# Mutating a minibinder against an ESAT-6-like protein

The target is an ESAT-6-like protein from Arthrobacter.

Target sequence: MAAAEGTFDPAICAPHGFEVHDLARRVAQCADEADGVLSQLGRLLMEQWQSPAGDAYRRTLAVHMGSLRNARDALQEASAVVTRHAMELAAVTRRGF

Starting binder sequence: NKRKRKFKKTLESALKLDTKALKIFSSASSKIIEVIEELEEEADEEEREELEEIKAALEEAEENMEEVEELFERLIASL

Predicted structure:
Amino acid sequence: MAAAEGTFDPAICAPHGFEVHDLARRVAQCADEADGVLSQLGRLLMEQWQSPAGDAYRRTLAVHMGSLRNARDALQEASAVVTRHAMELAAVTRRGF
Amino acid sequence: NKRKRKFKKTLESALKLDTKALKIFSSASSKIIEVIEELEEEADEEEREELEEIKAALEEAEENMEEVEELFERLIASL
Repeated sequence: MAAAEGTFDPAICAPHGFEVHDLARRVAQCADEADGVLSQLGRLLMEQWQSPAGDAYRRTLAVHMGSLRNARDALQEASAVVTRHAMELAAVTRRGF
Repeated sequence: NKRKRKFKKTLESALKLDTKALKIFSSASSKIIEVIEELEEEADEEEREELEEIKAALEEAEENMEEVEELFERLIASL
């Protein structure tokens, strides 16, 4: 029972494992929030602003939405990096100890 | 040890990505808020409410990214 659970020394393994996993989750949450804002801005771009000034605003928003997508992509990559290595760390810690 | 050094380097790489994302997001957010505030001058009440909601979401997302950056730094420092 205890050996099958693989958490025999939780003071060493668990704090790092949980902390790293939680960090990856929070980074992914930031990426999701960026996606949420992008969705809201996408709806704003579809609204009818009936003037040449409206067209200028839409073009400006589209440019900066591109930057938000780049930030979202970087956050997704950071989350994936942390998640992969959190899983590797957890596996090595269970076997190596 | 070798495993711990590799893990620390990986977290530092992820922190660089997170820091880059925060810089890009903050800059773009500032510009989008400027546009939103100009649009609010022409907006009716319903449109203004939508614009304020977007500004709040941008500000909240940036705060959360700053907190994540601090978490990266604390974890790395503990290794």

All structures and binding outcomes described here are computed predictions rather than measurements.

## Glu50Leu

Bearing the Glu50Leu substitution, the binder is predicted to bind the target more strongly. Glu50, in the binder's second helix, sits near the target's Glu47, bringing like charges together. Leucine removes that charge and rests against the target's Leu44, so both reduced repulsion and new hydrophobic contact may contribute. This variant becomes the parent, the best design so far, on which subsequent mutations are made and against which they are judged.

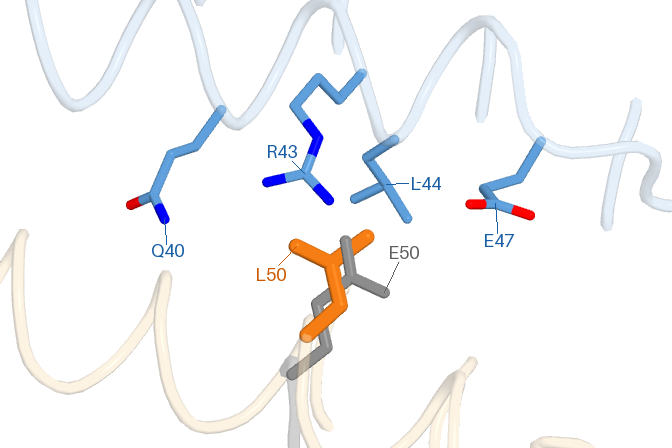
Glu50Leu near target Gln40, Arg43, Leu44 and Glu47, with the old side chain in gray, the new one in orange and target residues in blue. Only one of the repeated predictions is pictured each time, with dashes for its possible hydrogen bonds; the text counts only contacts that most of the models share.

## Ile24Glu and Phe25Val

Introducing Ile24Glu and Phe25Val into the binder sharply lowers its predicted affinity. In the parent's first helix, Ile24 lies against target Ser67 and Ala71, while Phe25 reaches Ala34, Leu68 and Ala71. Glutamate keeps only the Ala71 contact, and the smaller valine merely grazes Leu68 and Ala71. A charge beside this largely nonpolar patch and the loss of the ring could each be costly, but their effects cannot be separated. The parent is retained.

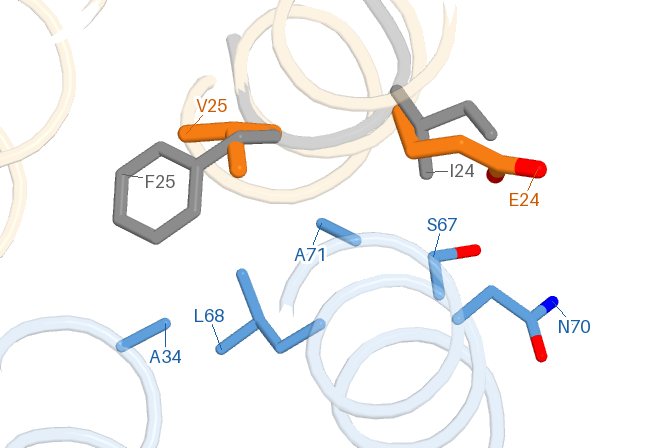
Ile24Glu and Phe25Val with target Ala34, Ser67, Leu68, Asn70 and Ala71.

## Lys4Arg and Ile36Phe

Against the parent, Lys4Arg and Ile36Phe are predicted to make a better binder. Both lie in the first helix, where neither original residue holds a steady contact with the target. Arg4 only brushes target His16, but Phe36 reaches target Leu41 and Leu44. Nearby, binder Leu39 gains contact with target Leu44 and Met46, and binder Glu42 with Trp49. An aromatic ring filling out a hydrophobic cluster is a plausible explanation, although Phe36 is not tested alone. Both mutations pass into the new parent.

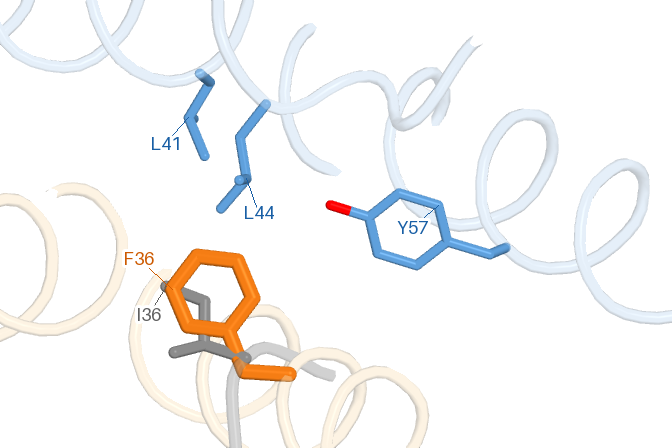
Ile36Phe with target Leu41, Leu44 and Tyr57.

## Ala21Asn

Per the model, Ala21Asn probably lowers affinity for the target by a wide margin. Ala21, in the binder's first helix, fits against target Ala71 and Leu75. Asparagine trades Leu75 for Ala74, and binder Ala14 loses its contacts with target Ala78 and Val81. The helices seem to approach too closely here for a larger, polar side chain, whose amide would need hydrogen-bond partners. Alanine stays.

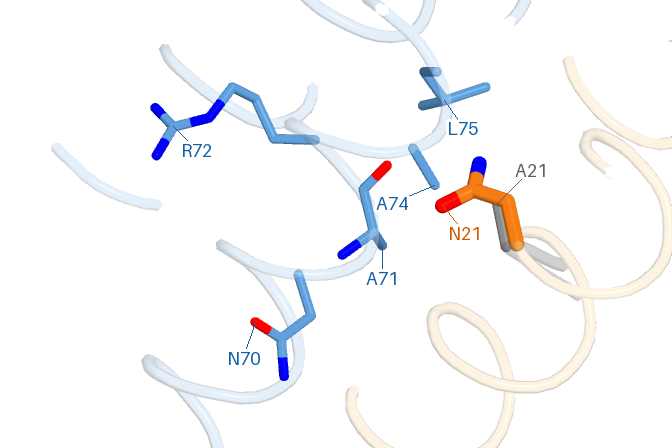
Ala21Asn with target Asn70, Ala71, Arg72, Ala74 and Leu75.

## Leu75Lys

Modeling suggests that, with Leu75Lys, the binder retains about the same affinity. Near the end of the second helix, binder Leu75 leans on target His16. Lysine keeps that contact, adds a hydrogen bond to the histidine and forms a salt bridge with target Glu19, while binder Leu79 loses touch with His16. The new polar interactions may do little more than repay the cost of shedding water. The mutation is not carried forward.

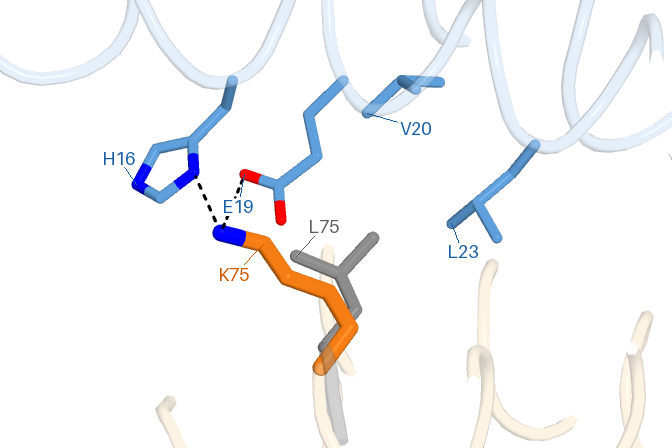
Leu75Lys with target His16, Glu19, Val20 and Leu23.

## Met65Ala

With the Met65Ala substitution, the binder is expected to bind less strongly. Met65 extends from the second helix to target Cys30 and Leu75, whereas alanine scarcely reaches Cys30. Binder Phe25 also loses its contact with target Ala71. Shortening the side chain probably leaves unfilled space between nonpolar surfaces, and the parent keeps its methionine.

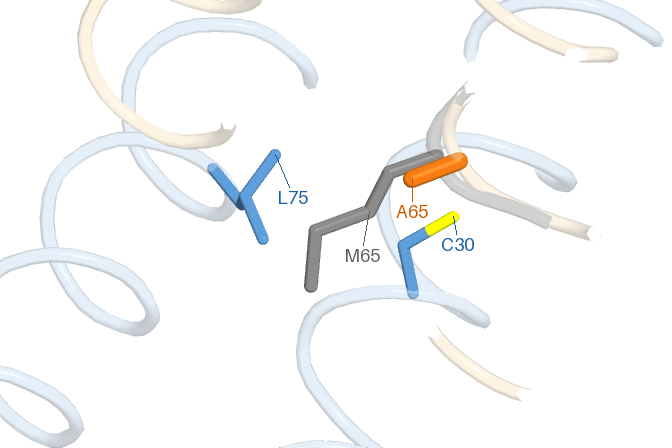
Met65Ala with target Cys30 and Leu75.

## Arg3Leu and Lys6Arg

Introducing Arg3Leu and Lys6Arg leaves predicted affinity essentially where it was. At the start of the binder's first helix, Leu3 makes fuller contact with target Val92 than arginine does in the parent. Position 6 has no steady target partner as either lysine or arginine. A nonpolar contact at this far edge of the interface appears to be worth little, and neither mutation is kept.

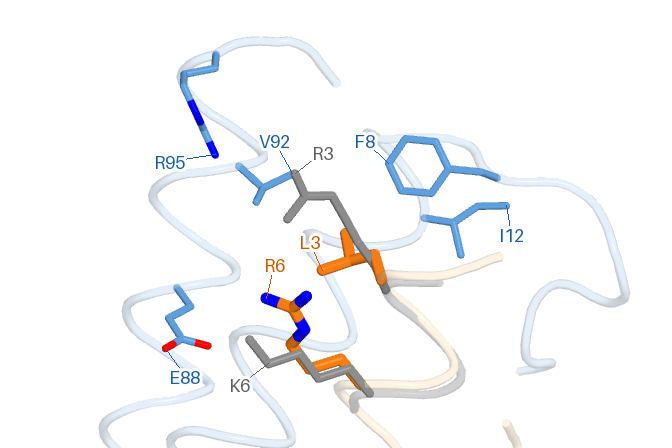
Arg3Leu and Lys6Arg with target Phe8, Ile12, Glu88, Val92 and Arg95.

## Arg3Phe and Lys31Tyr

Compared with the parent, Arg3Phe and Lys31Tyr are predicted to give an equivalent binder. Like leucine before it, Phe3 settles against target Val92. Farther along the first helix, Tyr31 takes over the contact that Lys31 makes with target His64. Neither ring finds an additional partner, which may explain why the extra bulk brings no benefit. The parent is unchanged.

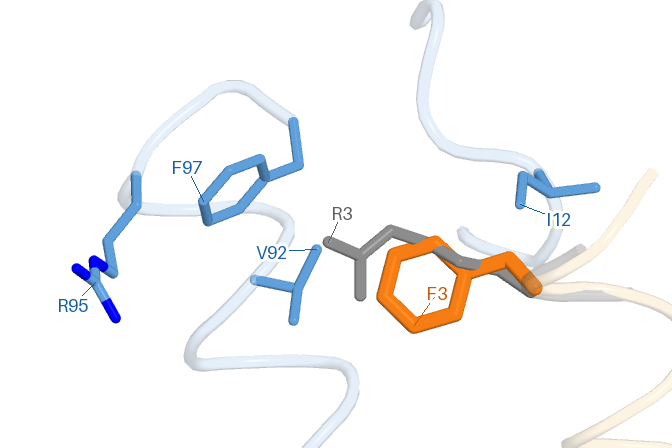
Arg3Phe with target Ile12, Val92, Arg95 and Phe97.

## Glu42Ile and Leu51Trp

According to the model, Glu42Ile and Leu51Trp probably reduce affinity. Glu42, late in the binder's first helix, both touches target Trp49 and hydrogen-bonds to it. Isoleucine lies against Met46 and Trp49 but cannot form that bond. In the second helix, Trp51 only skims target Leu44, as Leu51 does. The lost hydrogen bond or a poorly accommodated tryptophan could be responsible, and both mutations are discarded.

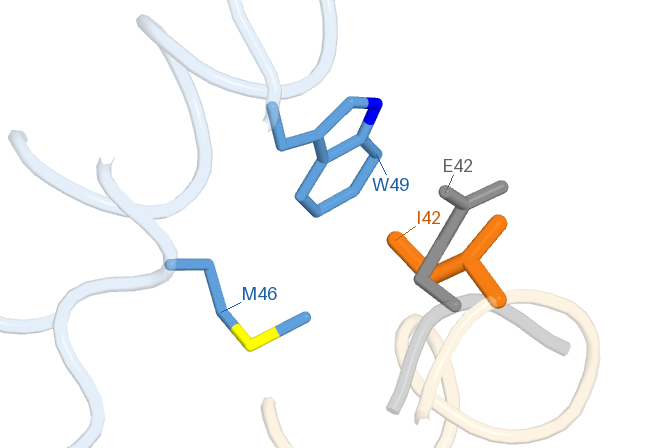
Glu42Ile with target Met46 and Trp49.

## Ile24Leu and Ala57Arg

Modeling indicates that the binder holds its affinity with Ile24Leu and Ala57Arg. Leu24 stays against target Ala71 and exchanges Ser67 for Asn70, preserving the position's nonpolar character. In the second helix, Ala57 hardly reaches target Val37 and Gln40, while arginine lies along Gly36 and Gln40 and hydrogen-bonds to the latter. Binder Glu53 also bonds to Gln40. These bonds may add little because water can satisfy the same groups. Neither mutation is adopted.

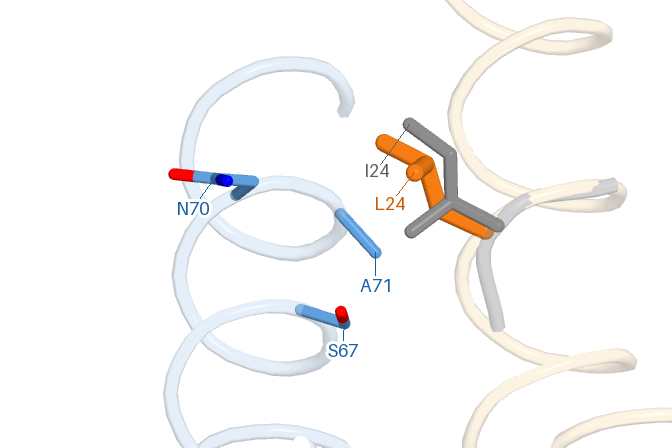
Ile24Leu with target Ser67, Asn70 and Ala71.

## Asp18Val and Glu47Tyr

Bearing Asp18Val and Glu47Tyr, the binder is predicted to bind more weakly. In the first helix, valine replaces the aspartate's glancing contacts with firmer ones to target Val27 and Leu75, seemingly a good chemical match. Early in the second helix, however, binder Glu47 touches target Leu44 and Met46, and tyrosine keeps only Leu44. Binder Leu39 loses both of these partners. Disturbance around this target loop may outweigh any gain at position 18, though neither mutation is isolated. The parent stands.

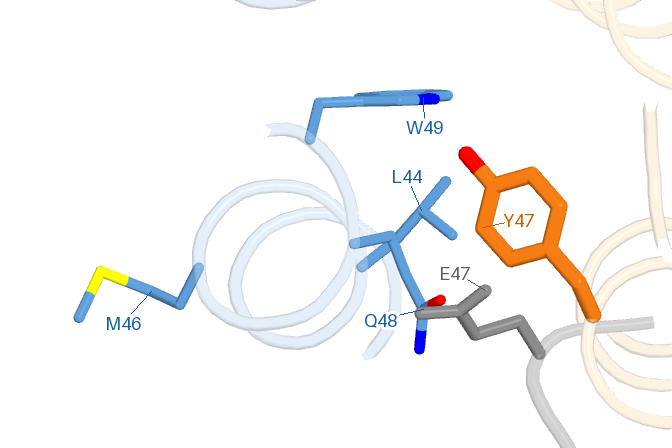
Binder Glu47Tyr with target Leu44, Met46, Gln48 and Trp49.

## Ala61Gly

Introducing Ala61Gly has no appreciable effect on computed affinity. Ala61, midway along the binder's second helix, makes only marginal contact with target Glu33, and glycine does the same. The methyl group apparently contributes little to the interface. The parent keeps alanine, which is also generally the better helix former.

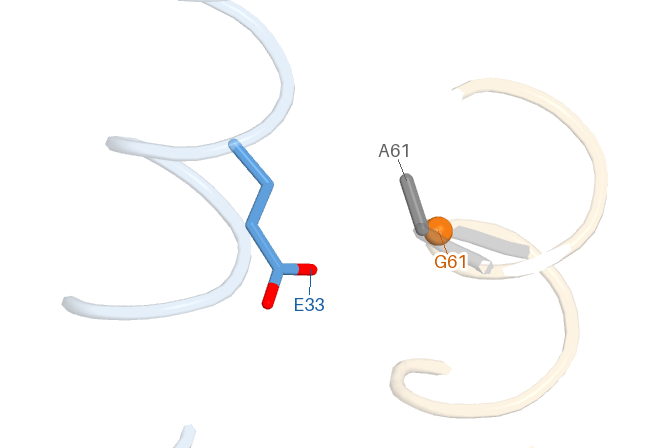
Ala61Gly with target Glu33.

## Asn1Tyr and Ala28Leu

Against the parent, Asn1Tyr and Ala28Leu are predicted to make a much poorer binder. The binder's first residue has no steady target contact in either form. Ala28, in the first helix, sits against target Leu68, and leucine touches His64 as well. Elsewhere, binder Ile32 loses target Leu41, Ala14 loses Val81, and Phe7 loses His16. This pattern suggests that the larger side chain at position 28 wedges the helices apart, although the pairing leaves that unproven. Both mutations are dropped.

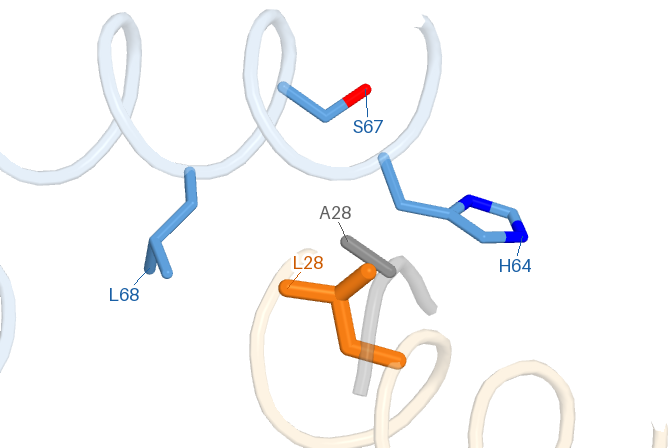
Ala28Leu with target His64, Ser67 and Leu68.

## Ala61Asn and Ser78Ala

Per the model, Ala61Asn and Ser78Ala probably do not alter affinity. Asn61 meets target Glu33 more fully than alanine does, while position 78, at the end of the second helix, only grazes target His16 with either side chain. Binder Phe25 loses its contact with target Ala34 without evident penalty. Together with the glycine variant, this suggests that position 61 is permissive. The parent remains the same.

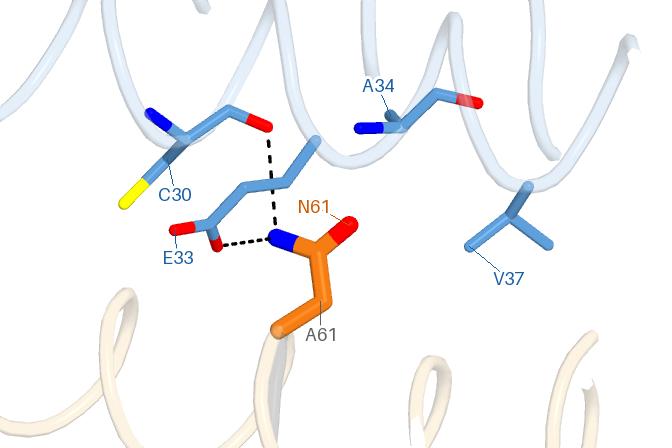
Ala61Asn with target Cys30, Glu33, Ala34 and Val37.

## Ile32Lys and Glu42Gln

Modeling suggests that, with Ile32Lys and Glu42Gln, the binder loses a great deal of affinity. Ile32 projects from the first helix into a pocket formed by target Leu41, Leu61, His64 and Leu68. Lysine loses Leu61 and brings a charge among the leucines, and binder Phe36 and Ile54 both lose target Leu44. Gln42 still touches target Trp49, but without the hydrogen bond. Burying a charge is likely the greater cost, though both mutations may contribute. Neither is retained.

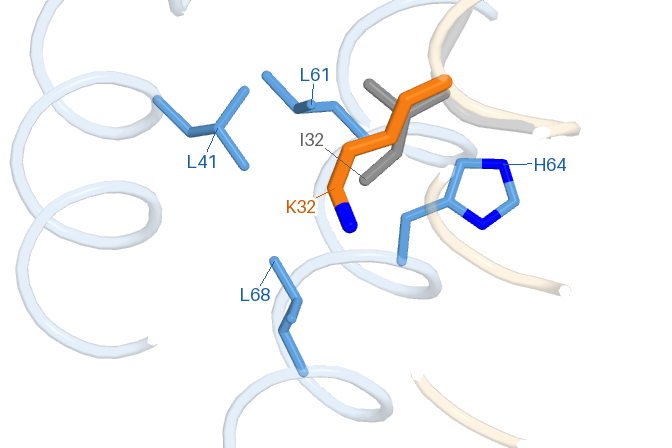
Ile32Lys with target Leu41, Leu61, His64 and Leu68.

## Leu39Met

Carrying the Leu39Met substitution, the binder is predicted to bind with unchanged strength. Leu39, in the first helix, nestles among target Leu44, Met46, Trp49 and Tyr57, and methionine reaches the same residues. The site seems to accept either of these similarly sized hydrophobic side chains. With nothing gained, leucine stays.

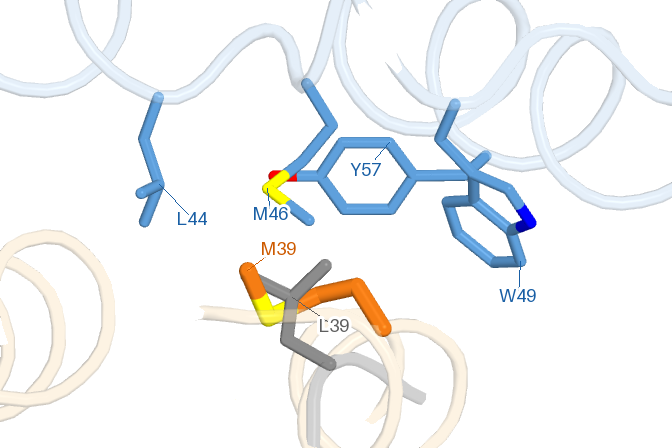
Leu39Met with target Leu44, Met46, Trp49 and Tyr57.

## Arg4Phe and Leu75Ile

Introducing Arg4Phe and Leu75Ile keeps the binder's expected affinity about level. Phe4 gives up arginine's faint contact with target His16, and binder Ile75 shifts from His16 to target Glu19 and Leu23. Binder Glu67 gains a salt bridge with target Arg26 as binder Leu71 loses contact with it. This end of the interface appears to allow several comparable arrangements. The result also hints that Phe36 matters more than Arg4 in their earlier joint gain. The parent is kept.

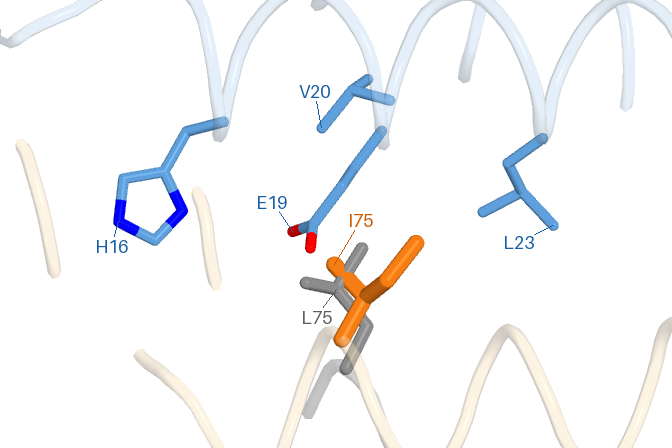
Binder Leu75Ile with target His16, Glu19, Val20 and Leu23.

## Ile32Arg

Relative to the parent, Ile32Arg is predicted to leave a far poorer binder. Where isoleucine occupies the pocket of target Leu41, Leu61, His64 and Leu68, arginine makes no steady target contact at all. Its long, charged side chain presumably cannot be accommodated among the leucines. This single mutation shows the importance of position 32 in the model and supports the reading of the lysine variant. Isoleucine is retained.

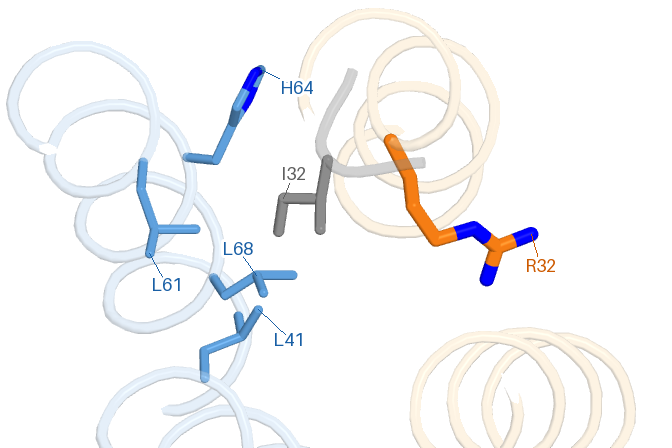
Ile32Arg with target Leu41, Leu61, His64 and Leu68.

## The final design

The best design combines Lys4Arg, Ile36Phe and Glu50Leu. It is predicted to bind far better than the starting binder, and its interface is modelled with confidence.

Final binder sequence: NKRRRKFKKTLESALKLDTKALKIFSSASSKIIEVFEELEEEADEEERELLEEIKAALEEAEENMEEVEELFERLIASL

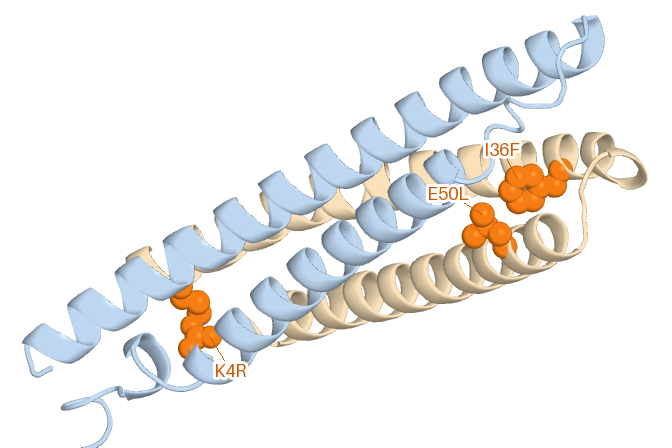
The final complex, with the target in pale blue, the binder in pale orange and side chains that differ from the start as orange spheres.

## What the predictions favor against this target

The predictions favor a largely nonpolar binder face whose side chains match the space available. Ile32 suits the leucine-lined pocket beside target His64, and the long Met65 reaches target Cys30 and Leu75. Position 21 favors a small alanine against target Ala71 and Leu75. Paired mutations suggest, less directly, keeping alanine at 28, a large hydrophobic residue at 25, and isoleucine or leucine at 24.

Both predicted gains involve new hydrophobic contact with target Leu44. The favored arrangement there has binder Leu50 in place of an acid near target Glu47, Phe36 against target Leu41 and Leu44, and leucine or methionine at 39. Binder Glu42, with its hydrogen bond to target Trp49, is probably worth preserving, although it is never mutated alone. Binder Phe7, Leu17, Ile54, Leu58 and Phe72 also line the interface, but their requirements are untested.

Binder positions 3, 4, 6, 31, 57, 61, 75 and 78 tolerate the substitutions tried, yet the added hydrogen bonds, salt bridges and peripheral nonpolar contacts in those variants bring no predicted gain. The changes to avoid are placing charge in the hydrophobic pocket, enlarging the alanines where the helices meet closely, and shortening the side chains that fill the space between them.